# Side-chain choices for a minibinder against a CHRD domain

The target, a CHRD domain-containing protein from Thermaceae, offers a sheet where aliphatic and aromatic side chains lie among acidic and basic ones. A binder has to cover this mixed surface while compensating any charged group that it cuts off from water. Here that job falls to a 64-residue minibinder with two helices.

Target sequence: MGVLSLVAWVVLALGQGGKKPEVYLAELAGQGLKGRAVVLVGSQGGLEVFVYLEGLRPGSGAYANHIHFNRGGNATCKEQNGDQILGLTSLVADANGRAVAYTRLPAASLPGGSTYVNVHANTPTPVGGTLACGDLQATEVRY

Starting binder sequence: SPEVDRAADELLRRFDEFGDEILIAFAAGDDSPDAEEHQRRFRRARRELKRAIDDYDAAVERNR

Here is the predicted structure of the unmutated complex.
């Protein structure tokens, strides 16, 4: 048990040698909506998340949005298989059907493996369906 | 409020520019001869976006 954990730790450290991603980008799409999400990974930990969306019904209220992941590390927008979330500031549709949200998550890290962003419909039911989504892609950008 | 609407429009414009600079820098790659210029432009776009967020928040507060 302890030996197995030590070996896993060494393999992960060696496999991560050099550069960890600092910037992730998702292109959001669905149901006539489009937008972008950007995740910045802080040098001392934490996340800053920017989300932009357009094509919403003007003045139509707030839309929940999340970063989705799962324990398998294989969550994708197409499969909608991320059963765990990081909650983001709601997107509020303005008079032109556009929304921007900025979220600081000082204690969070981006989970390993693939993750995606959902924007949920603001239906009267407790859980709205996915209105738009996109996979977060690691970039080589350093800041 | 017109002040808040103007600040929101500026914020959205800066966010679009920020996203575009990410895509430009990503397409150029780390070994591009222009890589340092793209990184500088990205850092500037990030600063401008954060300022636009602060300006929007201030506009909302003034118009409560």
């Amino acid at each position: 048990m302890g030996v197995l954990s030590l070996v896993a730790w060494v393999v992960l450290a060696l496999g991560q040698g050099g550069k960890k991603p600092e910037v992730y980008l998702a292109e959001l799409a669905g149901q006539g909506l489009k937008g972008r999400a950007v995740v910045l990974v802080g040098s001392q930990g934490g996340l800053e998340v920017f989300v932009y969306l357009e094509g919403l019904r003007p003045g139509s209220g707030a839309y929940a949005n999340h970063i989705h992941f799962n324990r398998g590390g294989n969550a994708t927008c197409k499969e909608q298989n991320g059963d765990q979330i990081l909650g983001l500031t709601s997107l509020v549709a303005d008079a032109n059907g556009r929304a921007v949200a900025y979220t600081r998550l000082p204690a969070a890290s981006l989970p390993g493996g693939s993750t995606y962003v959902n924007v949920h419909a603001n239906t009267p039911t407790p859980v709205g369906g996915t209105l738009a989504c996109g996979d977060l892609q690691a970039t080589e950008v350093r800041y | 409020s017109p002040e808040v609407d103007r600040a929101a429009d500026e914020l959205l414009r800066r966010f679009d520019e920020f996203g575009d600079e990410i895509l430009i820098a990503f397409a150029a790659g780390d070994d591009s001869p222009d890589a340092e210029e793209h990184q500088r432009r990205f850092r500037r776009a990030r600063r401008e976006l954060k300022r636009a967020i602060d300006d929007y928040d201030a506009a909302v507060e003034r118009n409560r």

All structures and binding effects described here are computed, and none has been measured. Each variant adds one mutation to the template, meaning the best design up to that point.

## Phenylalanine 18 to alanine

Binder Phe18, in helix 1, rests against target Val38 and Leu40. If alanine is engineered in here, the target is predicted to find the binder an essentially unchanged partner.

Ala18 makes no lasting contact. Binder Phe42 now reaches target Leu40, which may offset the missing ring. The template keeps Phe18.

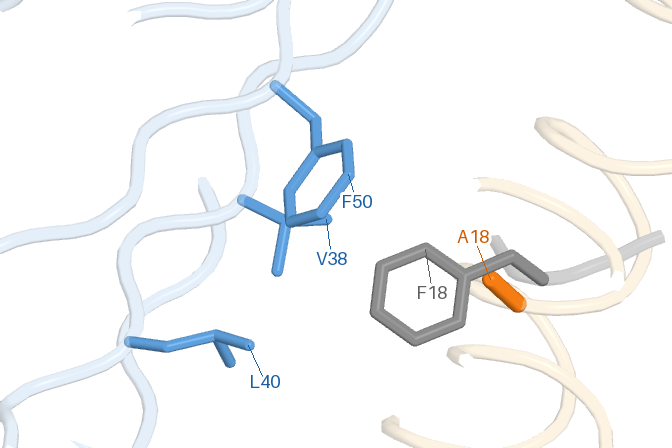
Phenylalanine 18 to alanine, with the old side chain in gray, the new one in orange, and target Val38, Leu40 and Phe50 in blue. Only one of the repeated predictions is pictured each time, with dashes for its possible hydrogen bonds; the description keeps to bonds found in a majority of the models.

## Phenylalanine 15 to tyrosine

Binder Phe15, in helix 1, sits among target Arg36, Phe50, Val51 and Tyr52. Relative to the template, tyrosine makes this a roughly equivalent binder in the prediction.

The ring keeps most of its packing, and Tyr15 hydrogen bonds to the target backbone at Arg36, Phe50 and Tyr52. Those bonds may only repay the cost of removing the hydroxyl from water. Phe15 stays.

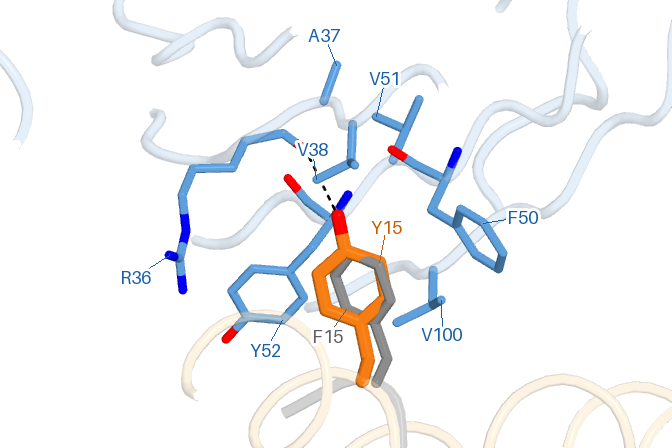
Phenylalanine 15 to tyrosine, among target Arg36, Phe50, Val51 and Tyr52.

## Phenylalanine 15 to isoleucine

The same binder ring, lying between target Arg36 and the strand from Phe50 to Tyr52, gives way to a branched aliphatic side chain. With isoleucine, the binder is expected to bind less tightly.

This variant cannot be placed reliably on the target. Since tyrosine is tolerated, the site plausibly prefers the reach and flat face of a ring. The mutation is dropped.

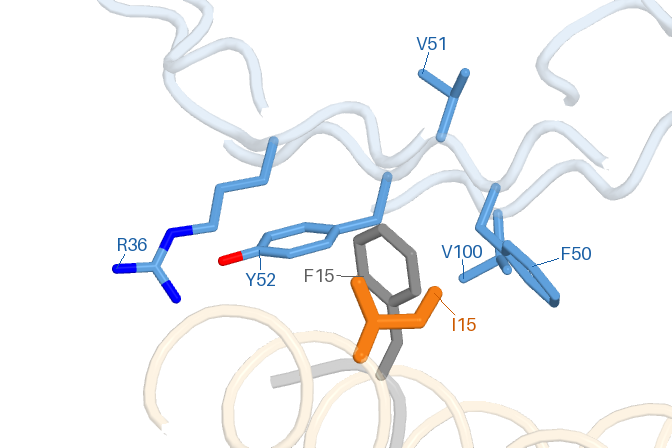
Phenylalanine 15 to isoleucine, with target Arg36, Phe50, Tyr52 and Val100.

## Leucine 49 to lysine

Binder Leu49, in helix 2, leans on target Phe50. With lysine in its place, predicted binding weakens.

The bound arrangement is too uncertain to assign new contacts. A likely cause is the cost of pressing a charge against a nonpolar patch. The template retains Leu49.

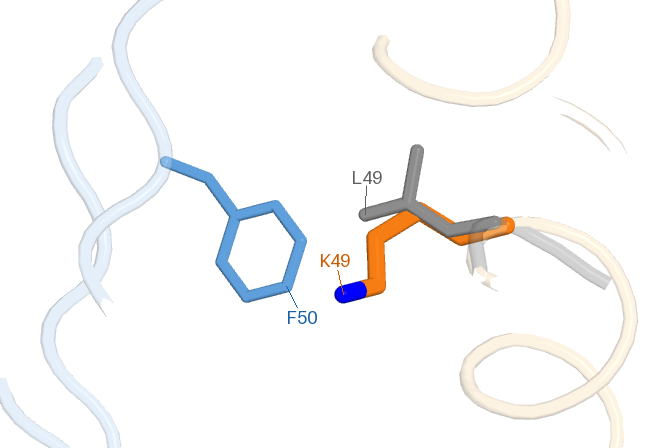
Leucine 49 to lysine beside target Phe50, with the variant laid onto the template's pose.

## Arginine 46 to tyrosine

Binder Arg46, in helix 2, touches target Leu40 and Tyr143 and forms a salt bridge with Glu48. The binder with tyrosine should, by prediction, bind about as avidly as the template.

Tyr46 keeps both packing partners and hydrogen bonds to Glu48, so it appears to fill the nonpolar and polar roles of arginine alike. It is not carried forward.

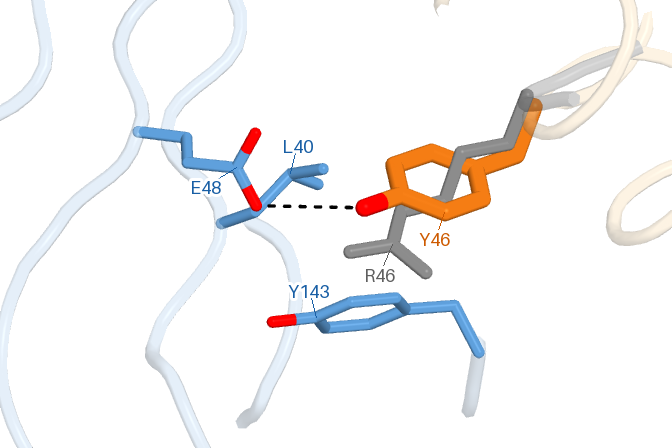
Arginine 46 to tyrosine, with target Leu40, Glu48 and Tyr143.

## Aspartate 30 to leucine

Binder Asp30, in the loop between the helices, lies near the like charge of target Glu140. If leucine is built in, the target is expected to find much the same partner.

Leu30 only grazes Glu140. The repulsion it removes is perhaps already screened by water. Asp30 remains.

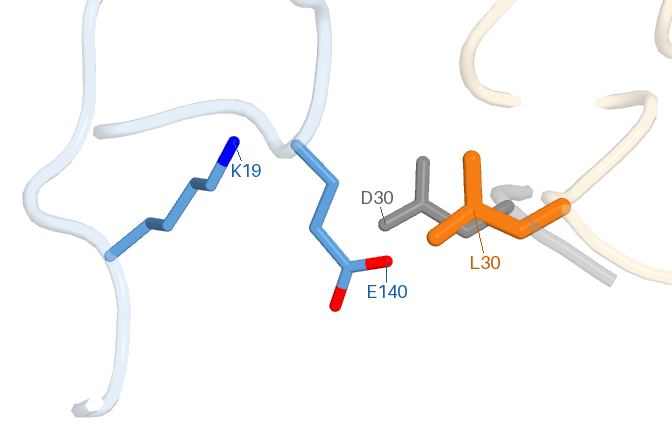
Aspartate 30 to leucine, with target Lys19 and Glu140.

## Alanine 8 to methionine

Binder Ala8, early in helix 1, has no persistent contact with the target. Relative to the template, methionine makes this a far better binder in the model.

Met8 reaches target Val100, which binder Leu12 releases. Farther away, binder Ala25, Phe26 and Lys50 gain contacts with target Val141, Glu140 and Phe50, respectively. The long, flexible side chain probably fills a gap and helps both helices settle. This variant becomes the template.

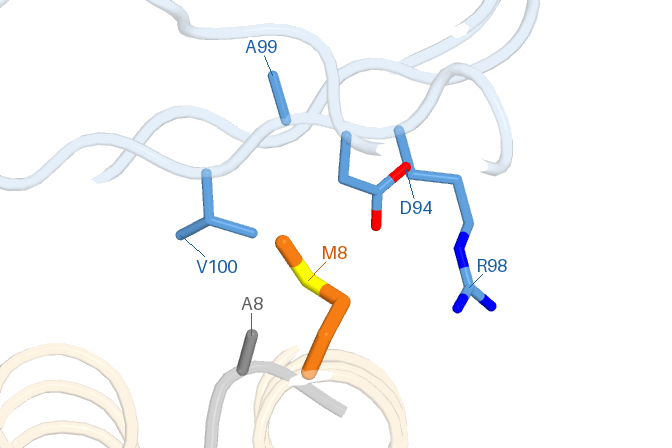
Alanine 8 to methionine, with target Asp94, Arg98, Ala99 and Val100.

## Leucine 12 to lysine

Binder Leu12, a helical turn from Met8, now lies against target Tyr52 and Arg98. With lysine here, the binder is expected to bind much more tightly.

Lys12 keeps only the Tyr52 contact. Binder Asp5 gains a hydrogen bond to target Asn96, binder Lys50 meets target Tyr102, and binder Ile53 replaces Met8 on target Val100. Lysine may suit this polar edge, where target Glu54 is nearby, but no salt bridge appears and its own contacts do not explain so large a gain. Lys12 joins Met8 in the template.

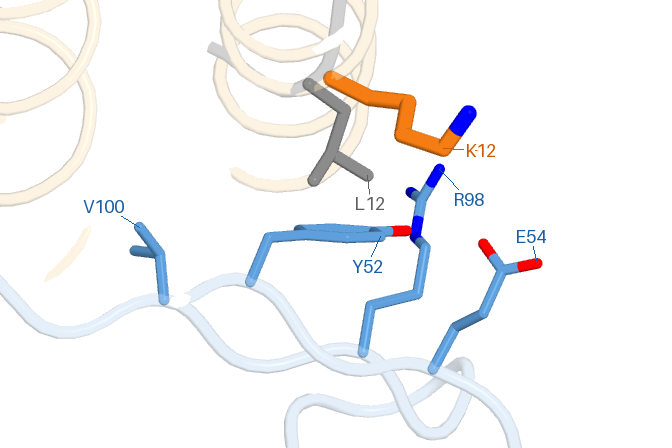
Leucine 12 to lysine, with target Tyr52, Glu54, Arg98 and Val100.

## Isoleucine 53 to phenylalanine

Binder Ile53, in helix 2, fits among target Phe50, Val100 and Tyr102. With phenylalanine, modelled binding weakens.

Phe53 keeps these partners and adds target Ala101, but among other shifts binder Phe18 loses target Phe50. The ring may crowd a space that is already well filled, so touching more residues need not help. Ile53 is kept.

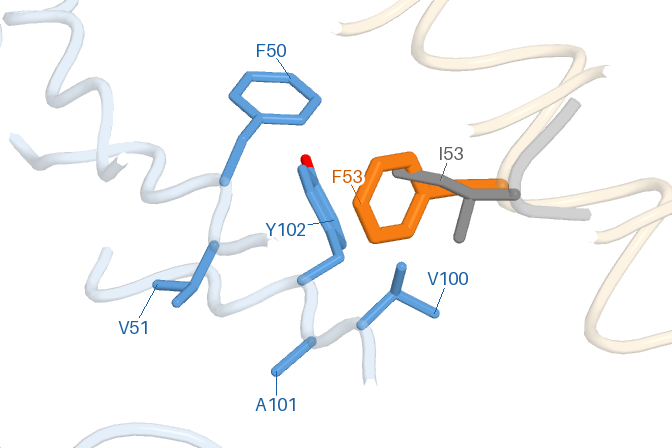
Isoleucine 53 to phenylalanine, with target Phe50, Val100, Ala101 and Tyr102.

## Lysine 50 to tyrosine

Binder Lys50, in helix 2, runs along target Tyr102 in this template. The binder with tyrosine is predicted to bind far less avidly than the template.

Tyr50 hydrogen bonds to target Glu48 and contacts Phe50 and Tyr102. However, binder Phe42 leaves target Val23 and Leu40, and binder Ile53 leaves target Val100. The ring may displace helix 2, and losing a positive charge near Glu48 could add to the cost. Lys50 stays.

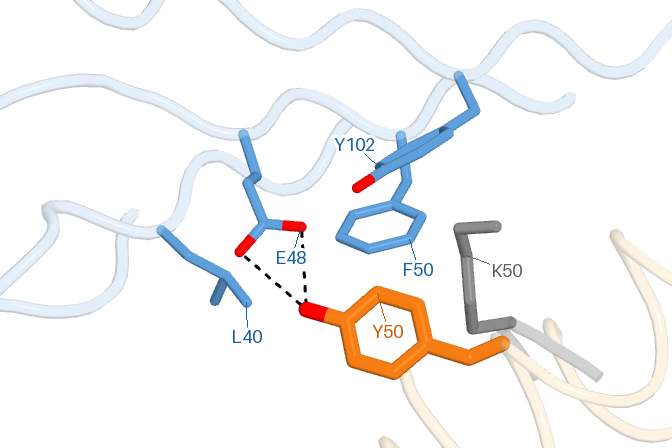
Lysine 50 to tyrosine, with target Glu48, Phe50 and Tyr102.

## Arginine 46 to tyrosine, alongside Met8 and Lys12

In the current template, binder Arg46 contacts target Leu40 and pairs with Glu48. If tyrosine is introduced now, the target is again predicted to find a largely unchanged partner.

Tyr46 lies against target Leu40, Glu48 and Phe50 and hydrogen bonds to Glu48. This seems to balance the loss of the salt bridge and of some packing by binder Phe42 and Ile53. The template keeps Arg46.

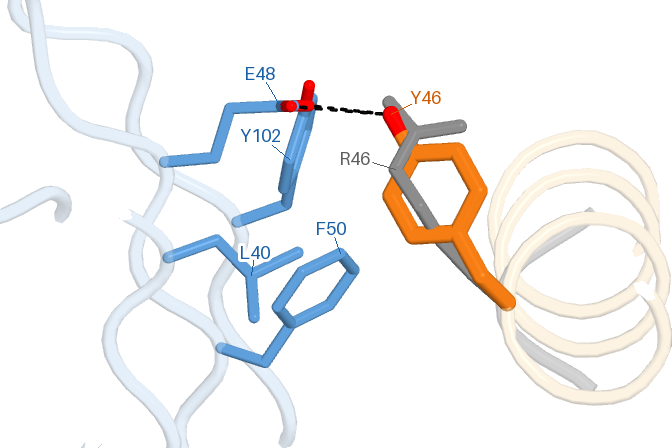
Arginine 46 to tyrosine, with target Leu40, Glu48, Phe50 and Tyr102.

## Leucine 23 to lysine

Binder Leu23, late in helix 1, meets target Leu25. Relative to the template, lysine yields a poorer predicted binder.

Lys23 still touches Leu25 and forms a salt bridge with target Glu27, but it also approaches target Arg36. That repulsion, together with a less hydrophobic cover for Leu25, probably outweighs the new pairing. The mutation is set aside.

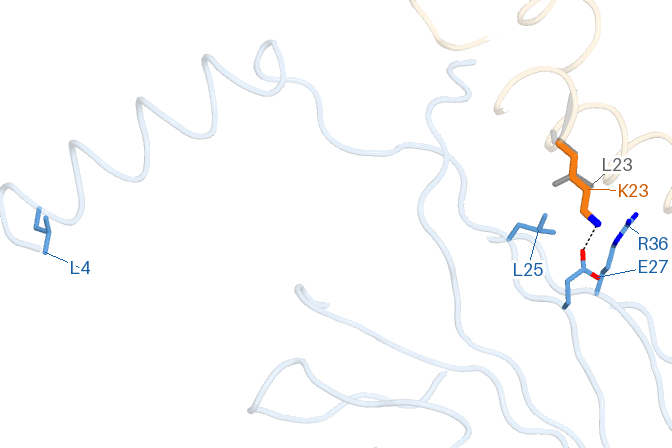
Leucine 23 to lysine, with target Leu25, Glu27 and Arg36.

## Leucine 49 to arginine

Binder Leu49 still rests on target Phe50. With arginine at this position, the binder is expected to bind much less tightly.

No dependable bound structure emerges. Lysine and arginine both do worse here, which suggests that this part of Phe50 needs a nonpolar neighbor. Leu49 is retained.

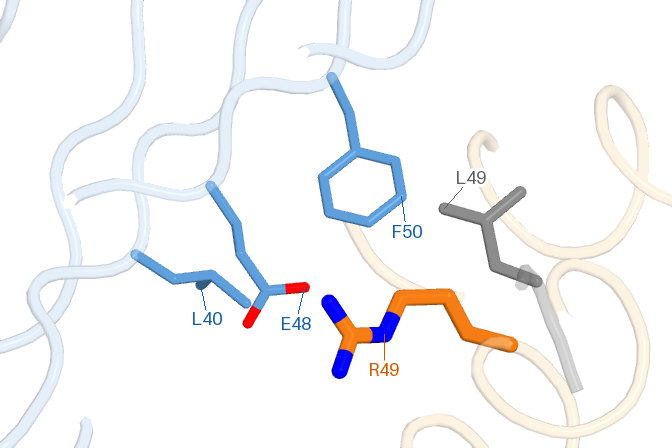
Leucine 49 to arginine, with target Leu40, Glu48 and Phe50.

## Lysine 50 to glutamate

This mutation reverses the charge of binder Lys50, which contacts target Tyr102. With glutamate, computed binding weakens sharply.

Glu50 lies on target Phe50, close to the negative charge of Glu48. Binder Phe18 loses target Leu40, and binder Ile53 loses target Val100. Repulsion is a likely contributor, and the tyrosine result also fits a preference for positive charge here. The template is unchanged.

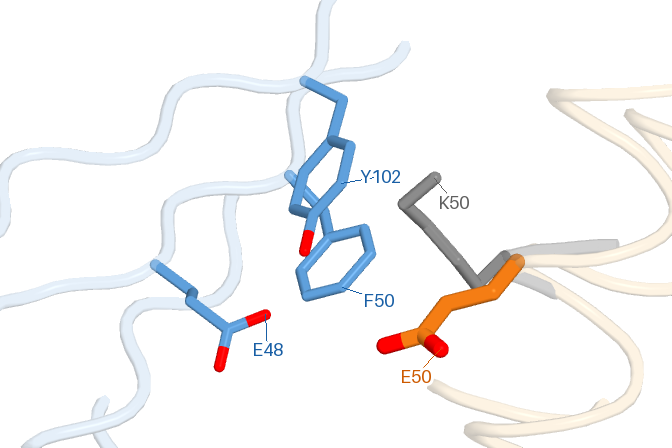
Lysine 50 to glutamate, with target Glu48, Phe50 and Tyr102.

## Leucine 11 to tyrosine

Binder Leu11, in helix 1, covers target Val100. The binder with tyrosine should bind less avidly than the template, according to the model.

Tyr11 keeps Val100 and hydrogen bonds to the backbone of target Val51. Among the accompanying shifts, binder Asp5 loses target Asn96 and binder Phe18 loses target Phe50. Making room for the ring may cost more than the new bond returns. Leu11 remains.

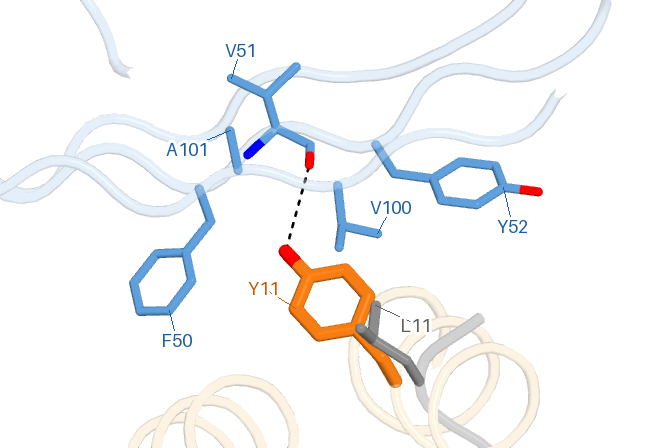
Leucine 11 to tyrosine, with target Phe50, Val51 and Val100.

## Isoleucine 22 to methionine

Binder Ile22, in helix 1, nestles among target Val23, Val38 and Thr139. If methionine is engineered in, the target is predicted to find the binder a far looser partner.

Met22 keeps Val38 but trades the others for target Leu25 and Val141. Along the same helix, binder Asp5, Met8 and Phe18 each lose contact with a former partner. The compact, branched isoleucine may seat helix 1 in a way that a flexible chain cannot. Ile22 stays.

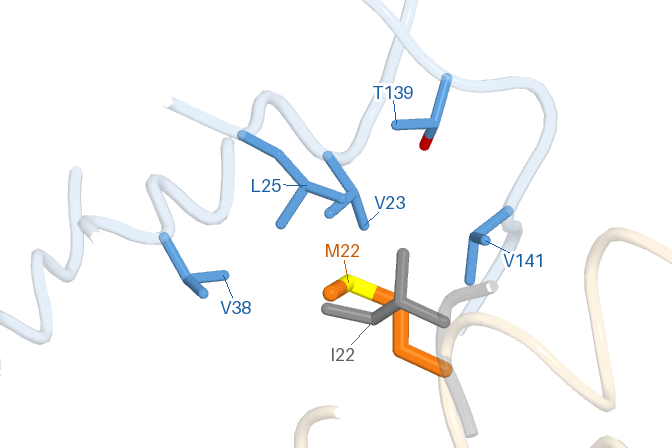
Isoleucine 22 to methionine, with target Val23, Leu25, Val38, Thr139 and Val141.

## Glycine 19 to valine

Binder Gly19, in helix 1, scarcely reaches target Arg36. Relative to the template, valine makes this a better binder in the prediction.

Val19 presses against target Leu25 and Arg36. Binder Gln39 exchanges its packing on target Arg142 for a hydrogen bond to that residue's backbone, and binder Arg46 reaches target Phe50. Valine probably fills the space left by glycine and may also steady the helix. The mutation enters the template.

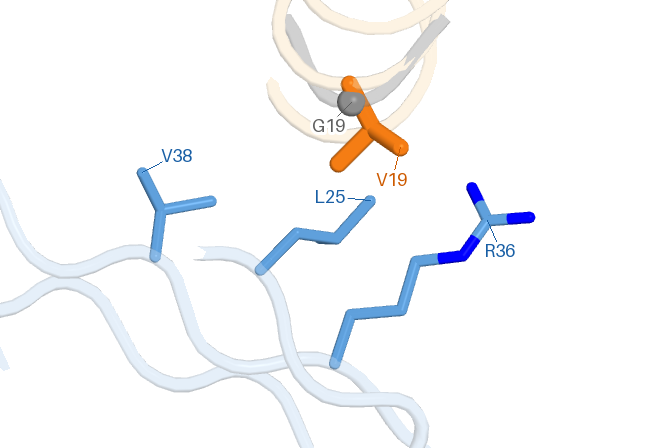
Glycine 19 to valine, with target Leu25, Arg36 and Val38.

## Aspartate 30 to proline

In the binder's loop, Asp30 still lies near the negative charge of target Glu140. With proline, the binder is expected to bind about as tightly.

Pro30 touches Glu140, while binder Gln39 loses its bond to target Arg142 and binder Phe42 leaves target Val141. As with leucine, removing the like charge brings no net gain, so it probably matters little. Asp30 is kept.

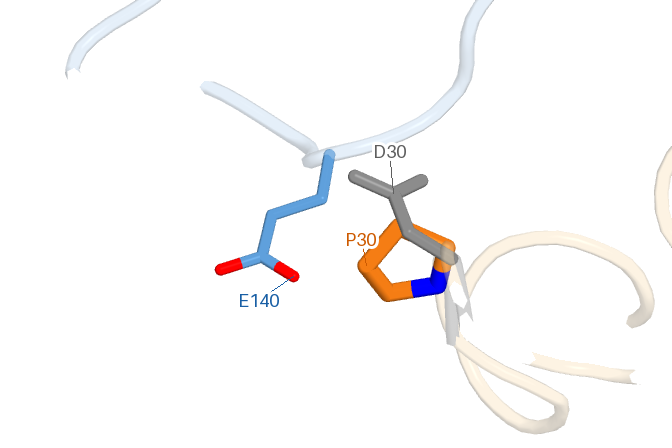
Aspartate 30 to proline, beside target Glu140.

## The resulting design

The best design overall carries alanine 8 to methionine, leucine 12 to lysine and glycine 19 to valine. It is predicted to bind far better than the starting binder, and its interface is modelled with confidence. In this complex, binder Met8 lies against target Arg98 and Ala99.

Final binder sequence: SPEVDRAMDELKRRFDEFVDEILIAFAAGDDSPDAEEHQRRFRRARRELKRAIDDYDAAVERNR

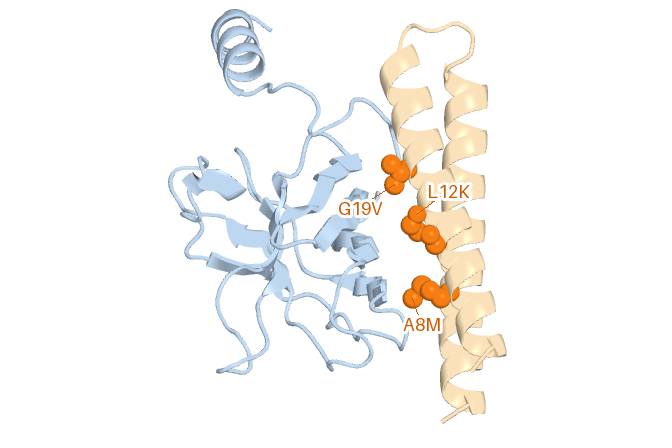
The whole final complex, with the target in pale blue, the binder in pale orange and the side chains that differ from the start as orange spheres.

## What this target wants from a binder

The predictions favor a closely fitted nonpolar face across target Val23, Leu25, Val38, Phe50 and Val100. On the binder, that means an aromatic ring at position 15, leucine at 11, 23 and 49, and isoleucine at 22 and 53. They also favor side chains long enough to reach the sheet at 8 and 19, where methionine and valine serve.

Around this face, they favor lysine at binder positions 12 and 50. Position 46 accepts arginine or tyrosine, both of which can pack while bonding to target Glu48. Loop position 30 is indifferent to the changes tried, and position 18 tolerates alanine, at least in the starting binder.

The changes they disfavor are positive charge at 23 or 49, glutamate or tyrosine at 50, bulky rings at 11 or 53, isoleucine at 15 and methionine at 22. A new hydrogen bond or salt bridge is best judged together with the charges around it and the packing it displaces.